Side-chain replacements in a minibinder against a YceD family protein

The target is a YceD family protein from Vampirovibrio.

Target sequence: MMEPSPDVPASAQSVERVKVLEISRQKHPITQLQAQYSFADIKTDGPVQCHWRFHKEHVGLTVYGQLKGCLNLECARCLESYQVPIDLQVDERFVFEESLTAKDKERELQSDDFYEVLDEEGELDLKDLAQQFLILESLNHPNCERPECRFA

Starting binder sequence: NKKIKEKLKDVPEIKQKFVLKQINRIIKILKYKKPSKEQKERFANFQLEKIRERFKLPEELKEELLKEILKQ

Backbone model:
């Protein structure tokens, strides 16, 4: 007899947030996650497929993502709907707040020292991260590529 | 940071969220690293130029944002 448990976590497809300390504490730091997301403010043809990889670093972590799906966009020129298939490779660098205040006080700030700062109980909002990259990608496609689109 | 949000009012609303997030990241790094005034300017200018290119923002907006960041 199978009974549902009210404490059963959501499926991997609904995992939106992860706790960084739990990732850092795994004995084998192979941390990969498959997820699927739909977004209220991004039109897509089905959920966006995401594969996340977490690489531990001395003062933080780097998150790598592969985002696959299909955007439904509106052409800024002819106003017709069109579709853009996507396959994005993305990454973001995160540094723990504790490491910045304790470990980095003597190191000079470099121009390329760009990262998201996480607190001690830091969580990563993976869905929000995917949304950011999808919005950026949509901005690269203002117009459809149809030959009948003649308005400039 | 209401003045930065005001500077972004003419940017499409969807872009505003992401640009603001990147600017807040700059501000937070500067808060923790507490660099010299010269280092602060170099870092902020470099990162704002990358933001300008990534989000296709006007050069004037970058310069206005730089001024606001350096006031802090």
């Amino acid at each position: 007899m199978m009974e549902p448990s009210p404490d059963v976590p959501a499926s991997a497809q609904s995992v939106e947030r992860v706790k960084v300390l739990e990732i850092s504490r795994q004995k084998h730091p192979i941390t990969q996650l498959q997820a699927q997301y739909s977004f209220a403010d991004i039109k897509t043809d089905g959920p966006v497929q995401c594969h996340w990889r977490f690489h531990k670093e001395h003062v933080g972590l780097t998150v790598y993502g592969q985002l696959k799906g299909c955007l439904n966009l509106e052409c800024a020129r002819c106003l017709e709907s069109y579709q853009v298939p996507i396959d994005l490779q993305v990454d973001e660098r995160f540094v723990f707040e504790e490491s910045l205040t304790a470990k980095d006080k003597e190191r000079e700030l470099q121009s390329d020292d760009f990262y998201e700062v996480l607190d001690e109980e830091g969580e990563l909002d993976l869905k929000d991260l995917a949304q950011q990259f999808l919005i950026l990608e949509s901005l690269n496609h203002p117009n459809c590529e149809r030959p009948e689109c003649r308005f400039a | 940071n209401k003045k930065i949000k005001e500077k972004l009012k003419d940017v499409p609303e969807i872009k505003q969220k992401f640009v603001l997030k990147q600017i807040n990241r700059i501000i937070k790094i500067l808060k923790y690293k507490k660099p010299s005034k010269e280092q602060k300017e170099r870092f902020a200018n470099f990162q704002l130029e990358k933001i300008r290119e990534r989000f296709k923002l006007p050069e004037e907006l970058k310069e206005e944002l730089l001024k606001e960041i350096l006031k802090q």

All structures and changes in binding here are computed predictions, not laboratory measurements.

Would aspartate in place of the binder's Phe46 tighten or loosen its grip on the target? Loosen it, by prediction. In the starting design, this helix 3 ring rests against the target's loop residues Ser111 and Asp112. The variant cannot be placed reliably on the target, perhaps because it removes the ring and brings a negative charge near Asp112. The starting design remains the reference, the best design so far, from which each variant is made.

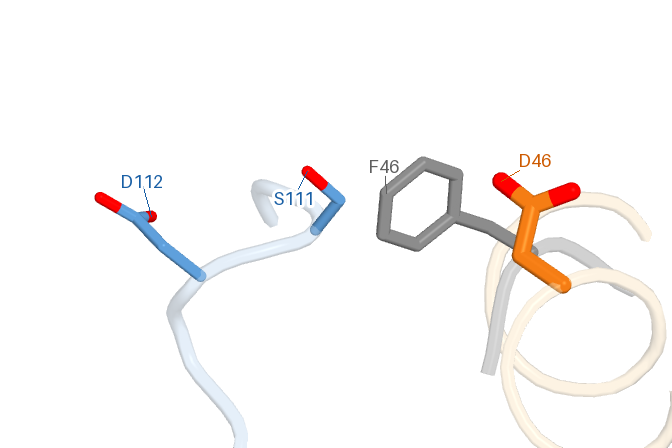
Aspartate in place of binder Phe46, with the old side chain gray, the new one orange, and target Ser111 and Asp112 blue. These views use one predicted model apiece and draw its polar contacts as dashes; the text counts only contacts that most of the models share.

Is leucine in place of the binder's Ile29 neutral for binding? No, it is predicted to be detrimental. Ile29, on helix 2, lies against the target's Phe114 and Tyr115, and with leucine the binding arrangement becomes uncertain. The two side chains are equal in size but branch differently, which suggests that shape matters beside these rings.

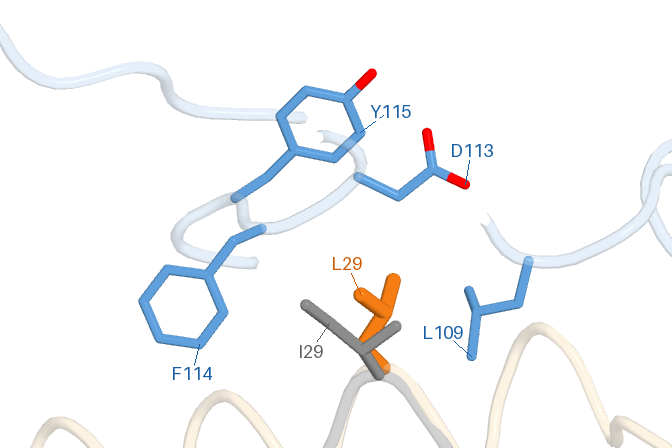
Leucine in place of binder Ile29, with target Leu109, Asp113, Phe114 and Tyr115.

Do valine in place of Ile29, isoleucine in place of Leu30 and threonine in place of Tyr32 strengthen the binder's hold? No, predicted binding gets much weaker. All three are on helix 2. In the reference, Ile29 meets target Phe114 and Tyr115, Leu30 only grazes target Leu109, and Tyr32 lies against target Glu97, Leu100 and Thr101, hydrogen bonding to Glu97. Smaller residues at 29 and 32 may cover too little surface, but the variant yields no trustworthy complex and no replacement can be blamed alone.

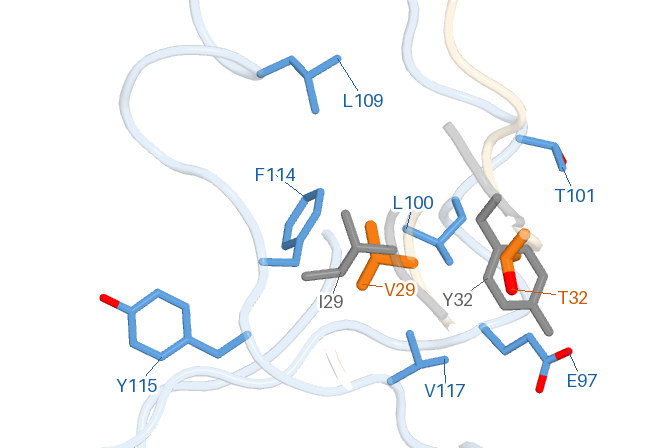
Threonine in place of binder Tyr32 and valine in place of Ile29, with target residues including Glu97, Leu100, Phe114 and Tyr115.

Would lysine in place of the binder's Gln22 tighten or loosen the grip? Tighten it greatly, the prediction says. Glutamine at this helix 2 position simply touches target Phe114. Lysine keeps that contact and adds salt bridges to target Glu92 and Glu116, which binder Arg25 gives up. Its carbon chain probably suits the ring while its charged tip satisfies the acids. Binder Phe18, Ile26 and Tyr32 also gain contacts with target Leu136, Phe114 and Lys105, respectively. This variant becomes the reference, carrying Lys22 forward.

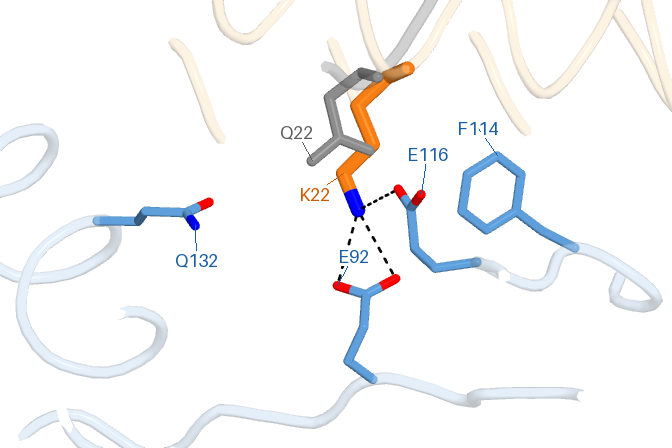
Lysine in place of binder Gln22, with target Glu92, Phe114, Glu116 and Gln132.

Is arginine in place of the binder's Tyr32 a neutral change? No, it is computed to be very detrimental. In the reference, this helix 2 tyrosine sits against target Leu100 and Lys105 and hydrogen bonds to the backbone of Thr101. The variant has no dependable placement. A flexible, positive side chain plausibly makes a poor substitute for a ring, especially beside a target lysine.

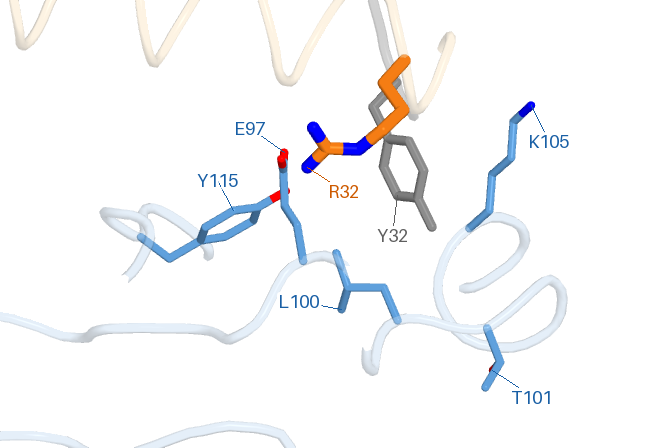
Arginine in place of binder Tyr32, overlaid on the reference pose, with target residues including Leu100, Thr101 and Lys105.

Does leucine in place of the binder's Lys15 strengthen its hold? No, modelled binding gets far weaker. The helix 2 lysine touches target Leu139, while leucine reaches Ile135 and Leu136 on the same target helix as well. Among other changes, binder Ile14, Phe18 and Lys56 lose their respective contacts with target Leu139, Leu136 and Asn140. Leucine looks well matched to its hydrophobic neighbours, so its own contacts do not explain the drop.

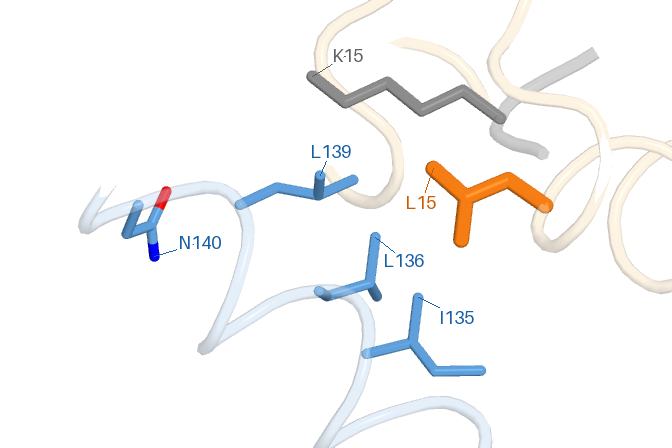
Leucine in place of binder Lys15, with target Ile135, Leu136, Leu139 and Asn140.

Would glutamate in place of the binder's Phe46 tighten or loosen the grip? Loosen it sharply, according to the prediction. Where the helix 3 ring covers target Ser111 and Asp112, glutamate only brushes Ser111. Both acids fare badly at this position, which could reflect lost packing, repulsion from Asp112, or both.

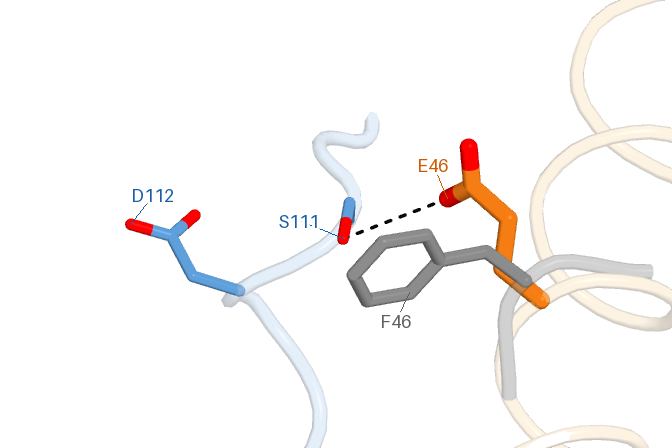
Glutamate in place of binder Phe46, with target Ser111 and Asp112.

Is it neutral to give the binder tyrosine in place of Arg25, phenylalanine in place of Tyr32 and leucine in place of Phe46? No, it is expected to harm binding severely. On helix 2 of the reference, Arg25 runs along target Phe114, Tyr115 and Glu116, and Tyr32 hydrogen bonds to the backbone of target Thr101. On helix 3, Phe46 meets target Ser111 and Asp112. The variant sheds a charge, a hydroxyl and the ring at 46 together, and its position on the target is unresolved, so their costs cannot be separated.

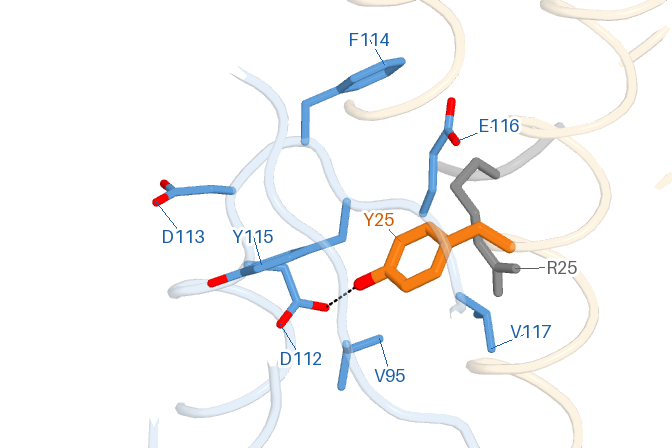
Tyrosine in place of binder Arg25, with target residues including Phe114, Tyr115, Glu116 and Val117.

Do arginine in place of Lys22, lysine in place of Pro35 and methionine in place of Phe55 strengthen the binder's hold? No, computed binding falls steeply. In the reference, Lys22 bridges target Glu92 and Glu116, Pro35 in the loop after helix 2 touches target Leu109, and Phe55 on helix 3 touches target Leu136. No convincing complex emerges for the variant. Arginine keeps the charge with a bulkier tip, and losing proline may make the loop floppier, but neither explanation is tested alone.

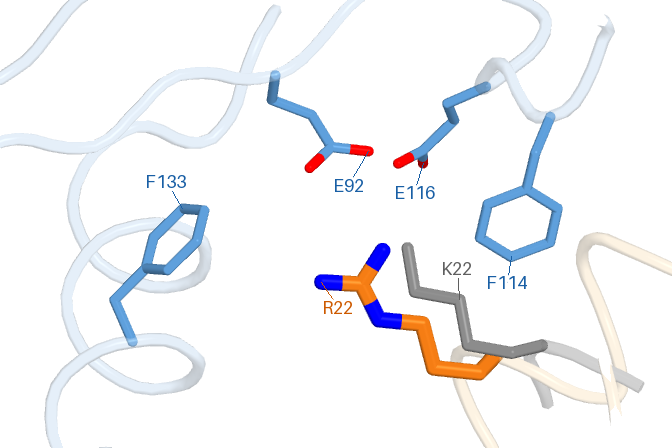
Arginine in place of binder Lys22, with target Glu92, Phe114, Glu116 and Phe133.

Would tyrosine in place of Phe43, isoleucine in place of Arg54 and leucine in place of Phe55 tighten or loosen the binder's grip? Loosen it a great deal, as modelled. All three lie on helix 3. Tyr43 gains a hydrogen bond to the backbone of target Asp113 but loses target Phe114. Ile54 settles against target Leu136, where arginine makes only glancing contacts nearby, while Leu55 retains little of phenylalanine's contact with Leu136. The salt bridges to target Glu92 and Glu116 also pass from binder Lys22 back to Arg25, which may contribute to the loss.

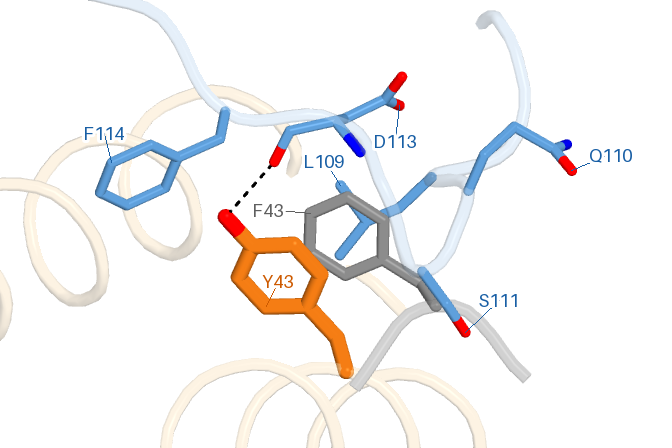
Tyrosine in place of binder Phe43, with target residues including Leu109, Ser111, Asp113 and Phe114.

Is glutamate in place of the binder's Arg54 neutral for binding? No, the predicted harm is large. This arginine, late in helix 3, only skims target Glu92, Phe133 and Asn140, yet reversing its charge leaves the binder's placement in doubt. Repulsion from Glu92 is a possible cause, since charges interact without close packing.

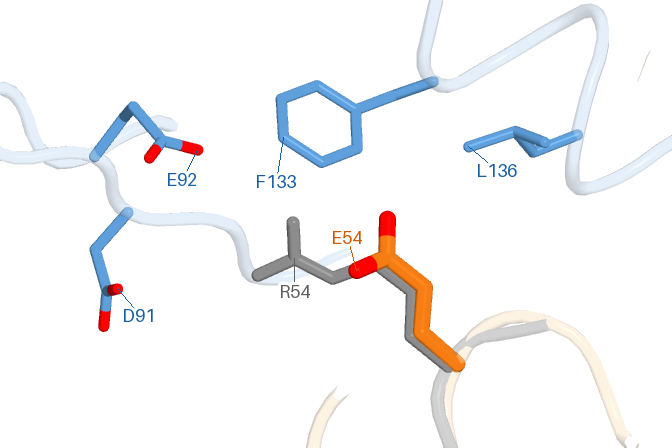
Glutamate in place of binder Arg54, overlaid on the reference pose, with target Asp91, Glu92, Phe133 and Leu136.

Does isoleucine in place of the binder's Arg25 strengthen its hold? No, binding is predicted to be much weaker. From helix 2, arginine stretches across target Phe114, Tyr115 and Glu116, whereas isoleucine keeps only Glu116. The binder shifts, and its Ile26 and Ile29 come away from Phe114 too. New salt bridges from binder Lys21 to target Asp128 and from binder Lys28 to target Glu97 apparently cannot make up for that packing.

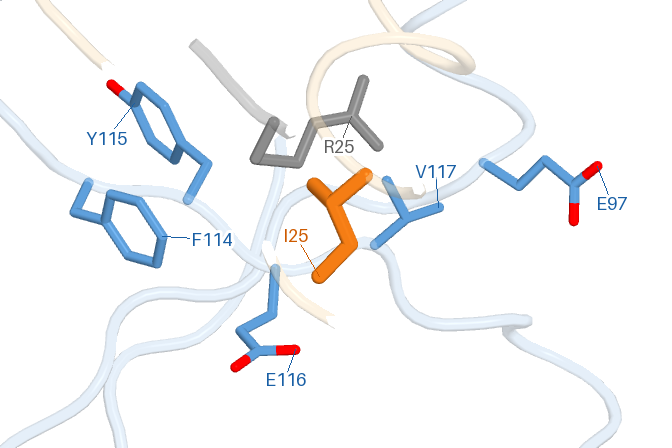
Isoleucine in place of binder Arg25, with target residues including Glu97, Phe114, Tyr115 and Glu116.

Would valine in place of both Phe18 and Lys22, with tryptophan in place of Phe55, tighten or loosen the binder's grip? Loosen it, by prediction. On helix 2, Val18 keeps target Leu136 but loses Gln132, and Val22 keeps target Phe114 but cannot form salt bridges. On helix 3, Trp55 reaches target Leu139 as well as Leu136. Binder Ile26 and Phe43 also lose target Phe114. The missing lysine is a reasonable suspect, though this variant does not isolate it.

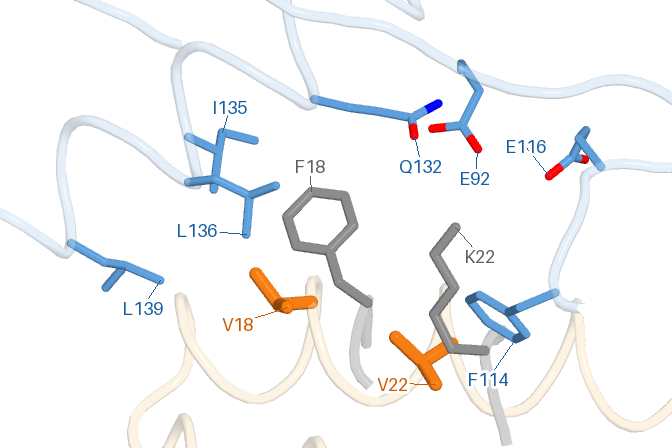
Valine in place of binder Phe18 and Lys22, with target residues including Glu92, Phe114, Glu116 and Leu136.

Is it neutral to give the binder arginine in place of Lys33, leucine in place of Phe55 and arginine in place of Lys56? No, it is predicted to be highly beneficial. On helix 2, Arg33 keeps lysine's contact with target Leu109 and its hydrogen bond to the backbone of target Arg107, but loses the one to Asp104 and brings its charge close to that of Arg107. Leu55 on helix 3 and Arg56 in the following loop touch the same target residues as before, Leu136 and Asn140. Elsewhere, binder Ile14, Phe18 and Arg25 pick up target Ile135, Phe133 and Val117, respectively. That hydrophobic packing may help, but the contacts do not clearly explain the gain or single out a replacement. All three carry forward in the new reference.

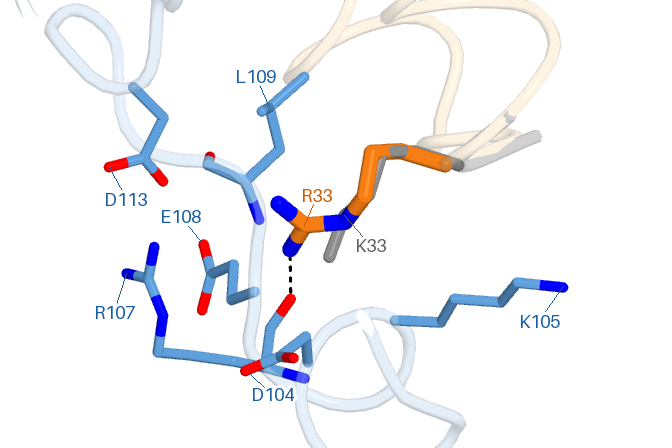
Arginine in place of binder Lys33, with target residues including Asp104, Arg107 and Leu109.

Do tyrosine in place of Lys22, asparagine in place of Gln39 and alanine in place of Arg54 strengthen the binder's hold? No, modelled binding gets far weaker. Tyr22 still meets target Phe114 but lacks the salt bridges to Glu92 and Glu116. On helix 3, Asn39 trades a hydrogen bond to target Glu108 for one to the backbone of Leu109. In this reference, Arg54 lies against target Phe133 and makes backbone-mediated hydrogen bonds with Gln89 and Asn140, whereas alanine scarcely reaches target Leu136. The binder shifts, possibly because several anchors go at once.

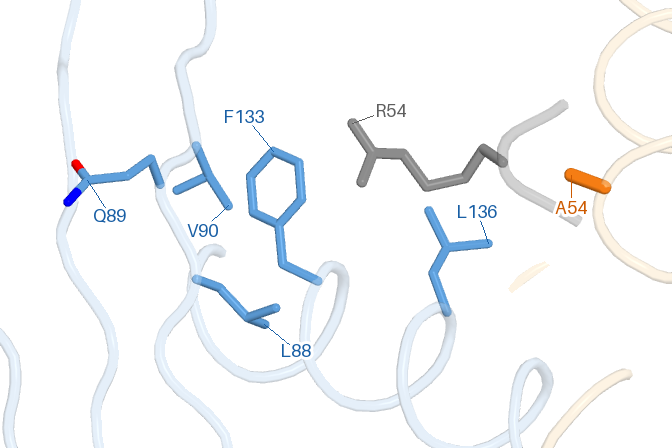
Alanine in place of binder Arg54, with target residues including Gln89, Phe133 and Leu136.

Would lysine in place of the binder's Gln47 tighten or loosen the grip? Loosen it greatly, the prediction says. This helix 3 glutamine hydrogen bonds to the backbone of target Ser111 and rests against Phe114. With lysine, no reliable arrangement is found. The site probably suits a neutral amide, which can both donate and accept hydrogen bonds, better than a longer, charged side chain.

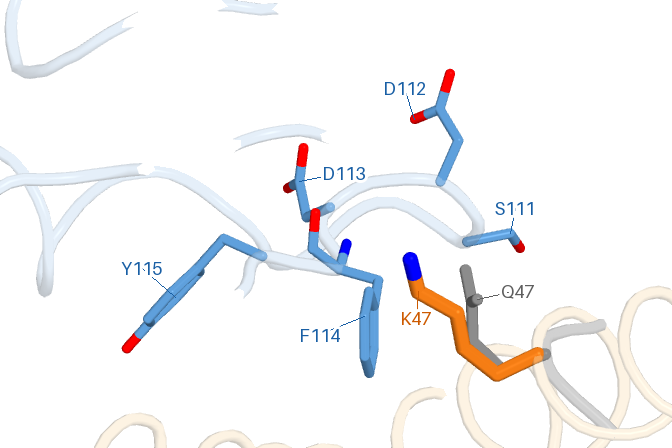
Lysine in place of binder Gln47, overlaid on the reference pose, with target residues including Ser111 and Phe114.

The best design overall has lysine in place of Gln22, arginine in place of Lys33, leucine in place of Phe55 and arginine in place of Lys56. It is predicted to bind far better than the start, and its interface is modelled with confidence.

Final binder sequence: NKKIKEKLKDVPEIKQKFVLKKINRIIKILKYRKPSKEQKERFANFQLEKIRERLRLPEELKEELLKEILKQ

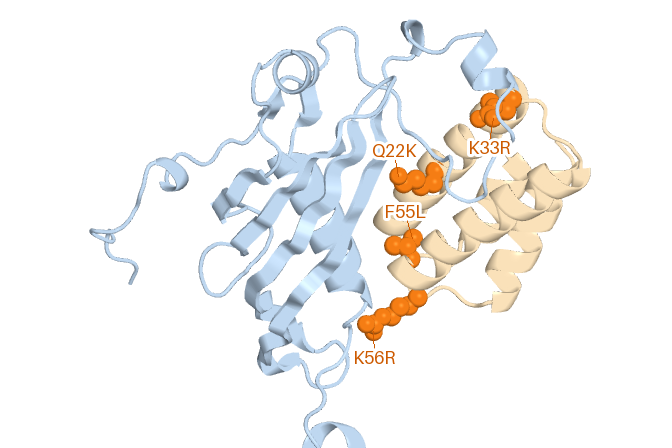
The final complex, with the target pale blue, the binder pale orange and the side chains that differ from the start as orange spheres.

What does this target want from a binder? The predictions favor close packing around target Phe114 and its loop. On binder helix 2, that means a long arginine at 25, isoleucines at 26 and 29, and a tyrosine at 32 against target Leu100 and Lys105. On helix 3, it means rings at 43 and 46 and a neutral amide at 47. The clearest single gain comes from lysine at 22, which touches Phe114 while pairing with target Glu92 and Glu116.

Along the target helix from Phe133 to Asn140, the favored design offers hydrophobic Ile14, Phe18 and Leu55 alongside positively charged Lys15, Arg54 and Arg56. The binder's Arg33, Leu55 and Arg56 are supported only as a set, and Ile14 and Ile26 only by their contacts. The predictions disfavor acids at binder positions 46 and 54, arginine at 32, lysine at 47, isoleucine at 25, and leucine at 15 or 29, as well as every tested combination that breaks the salt bridges of Lys22.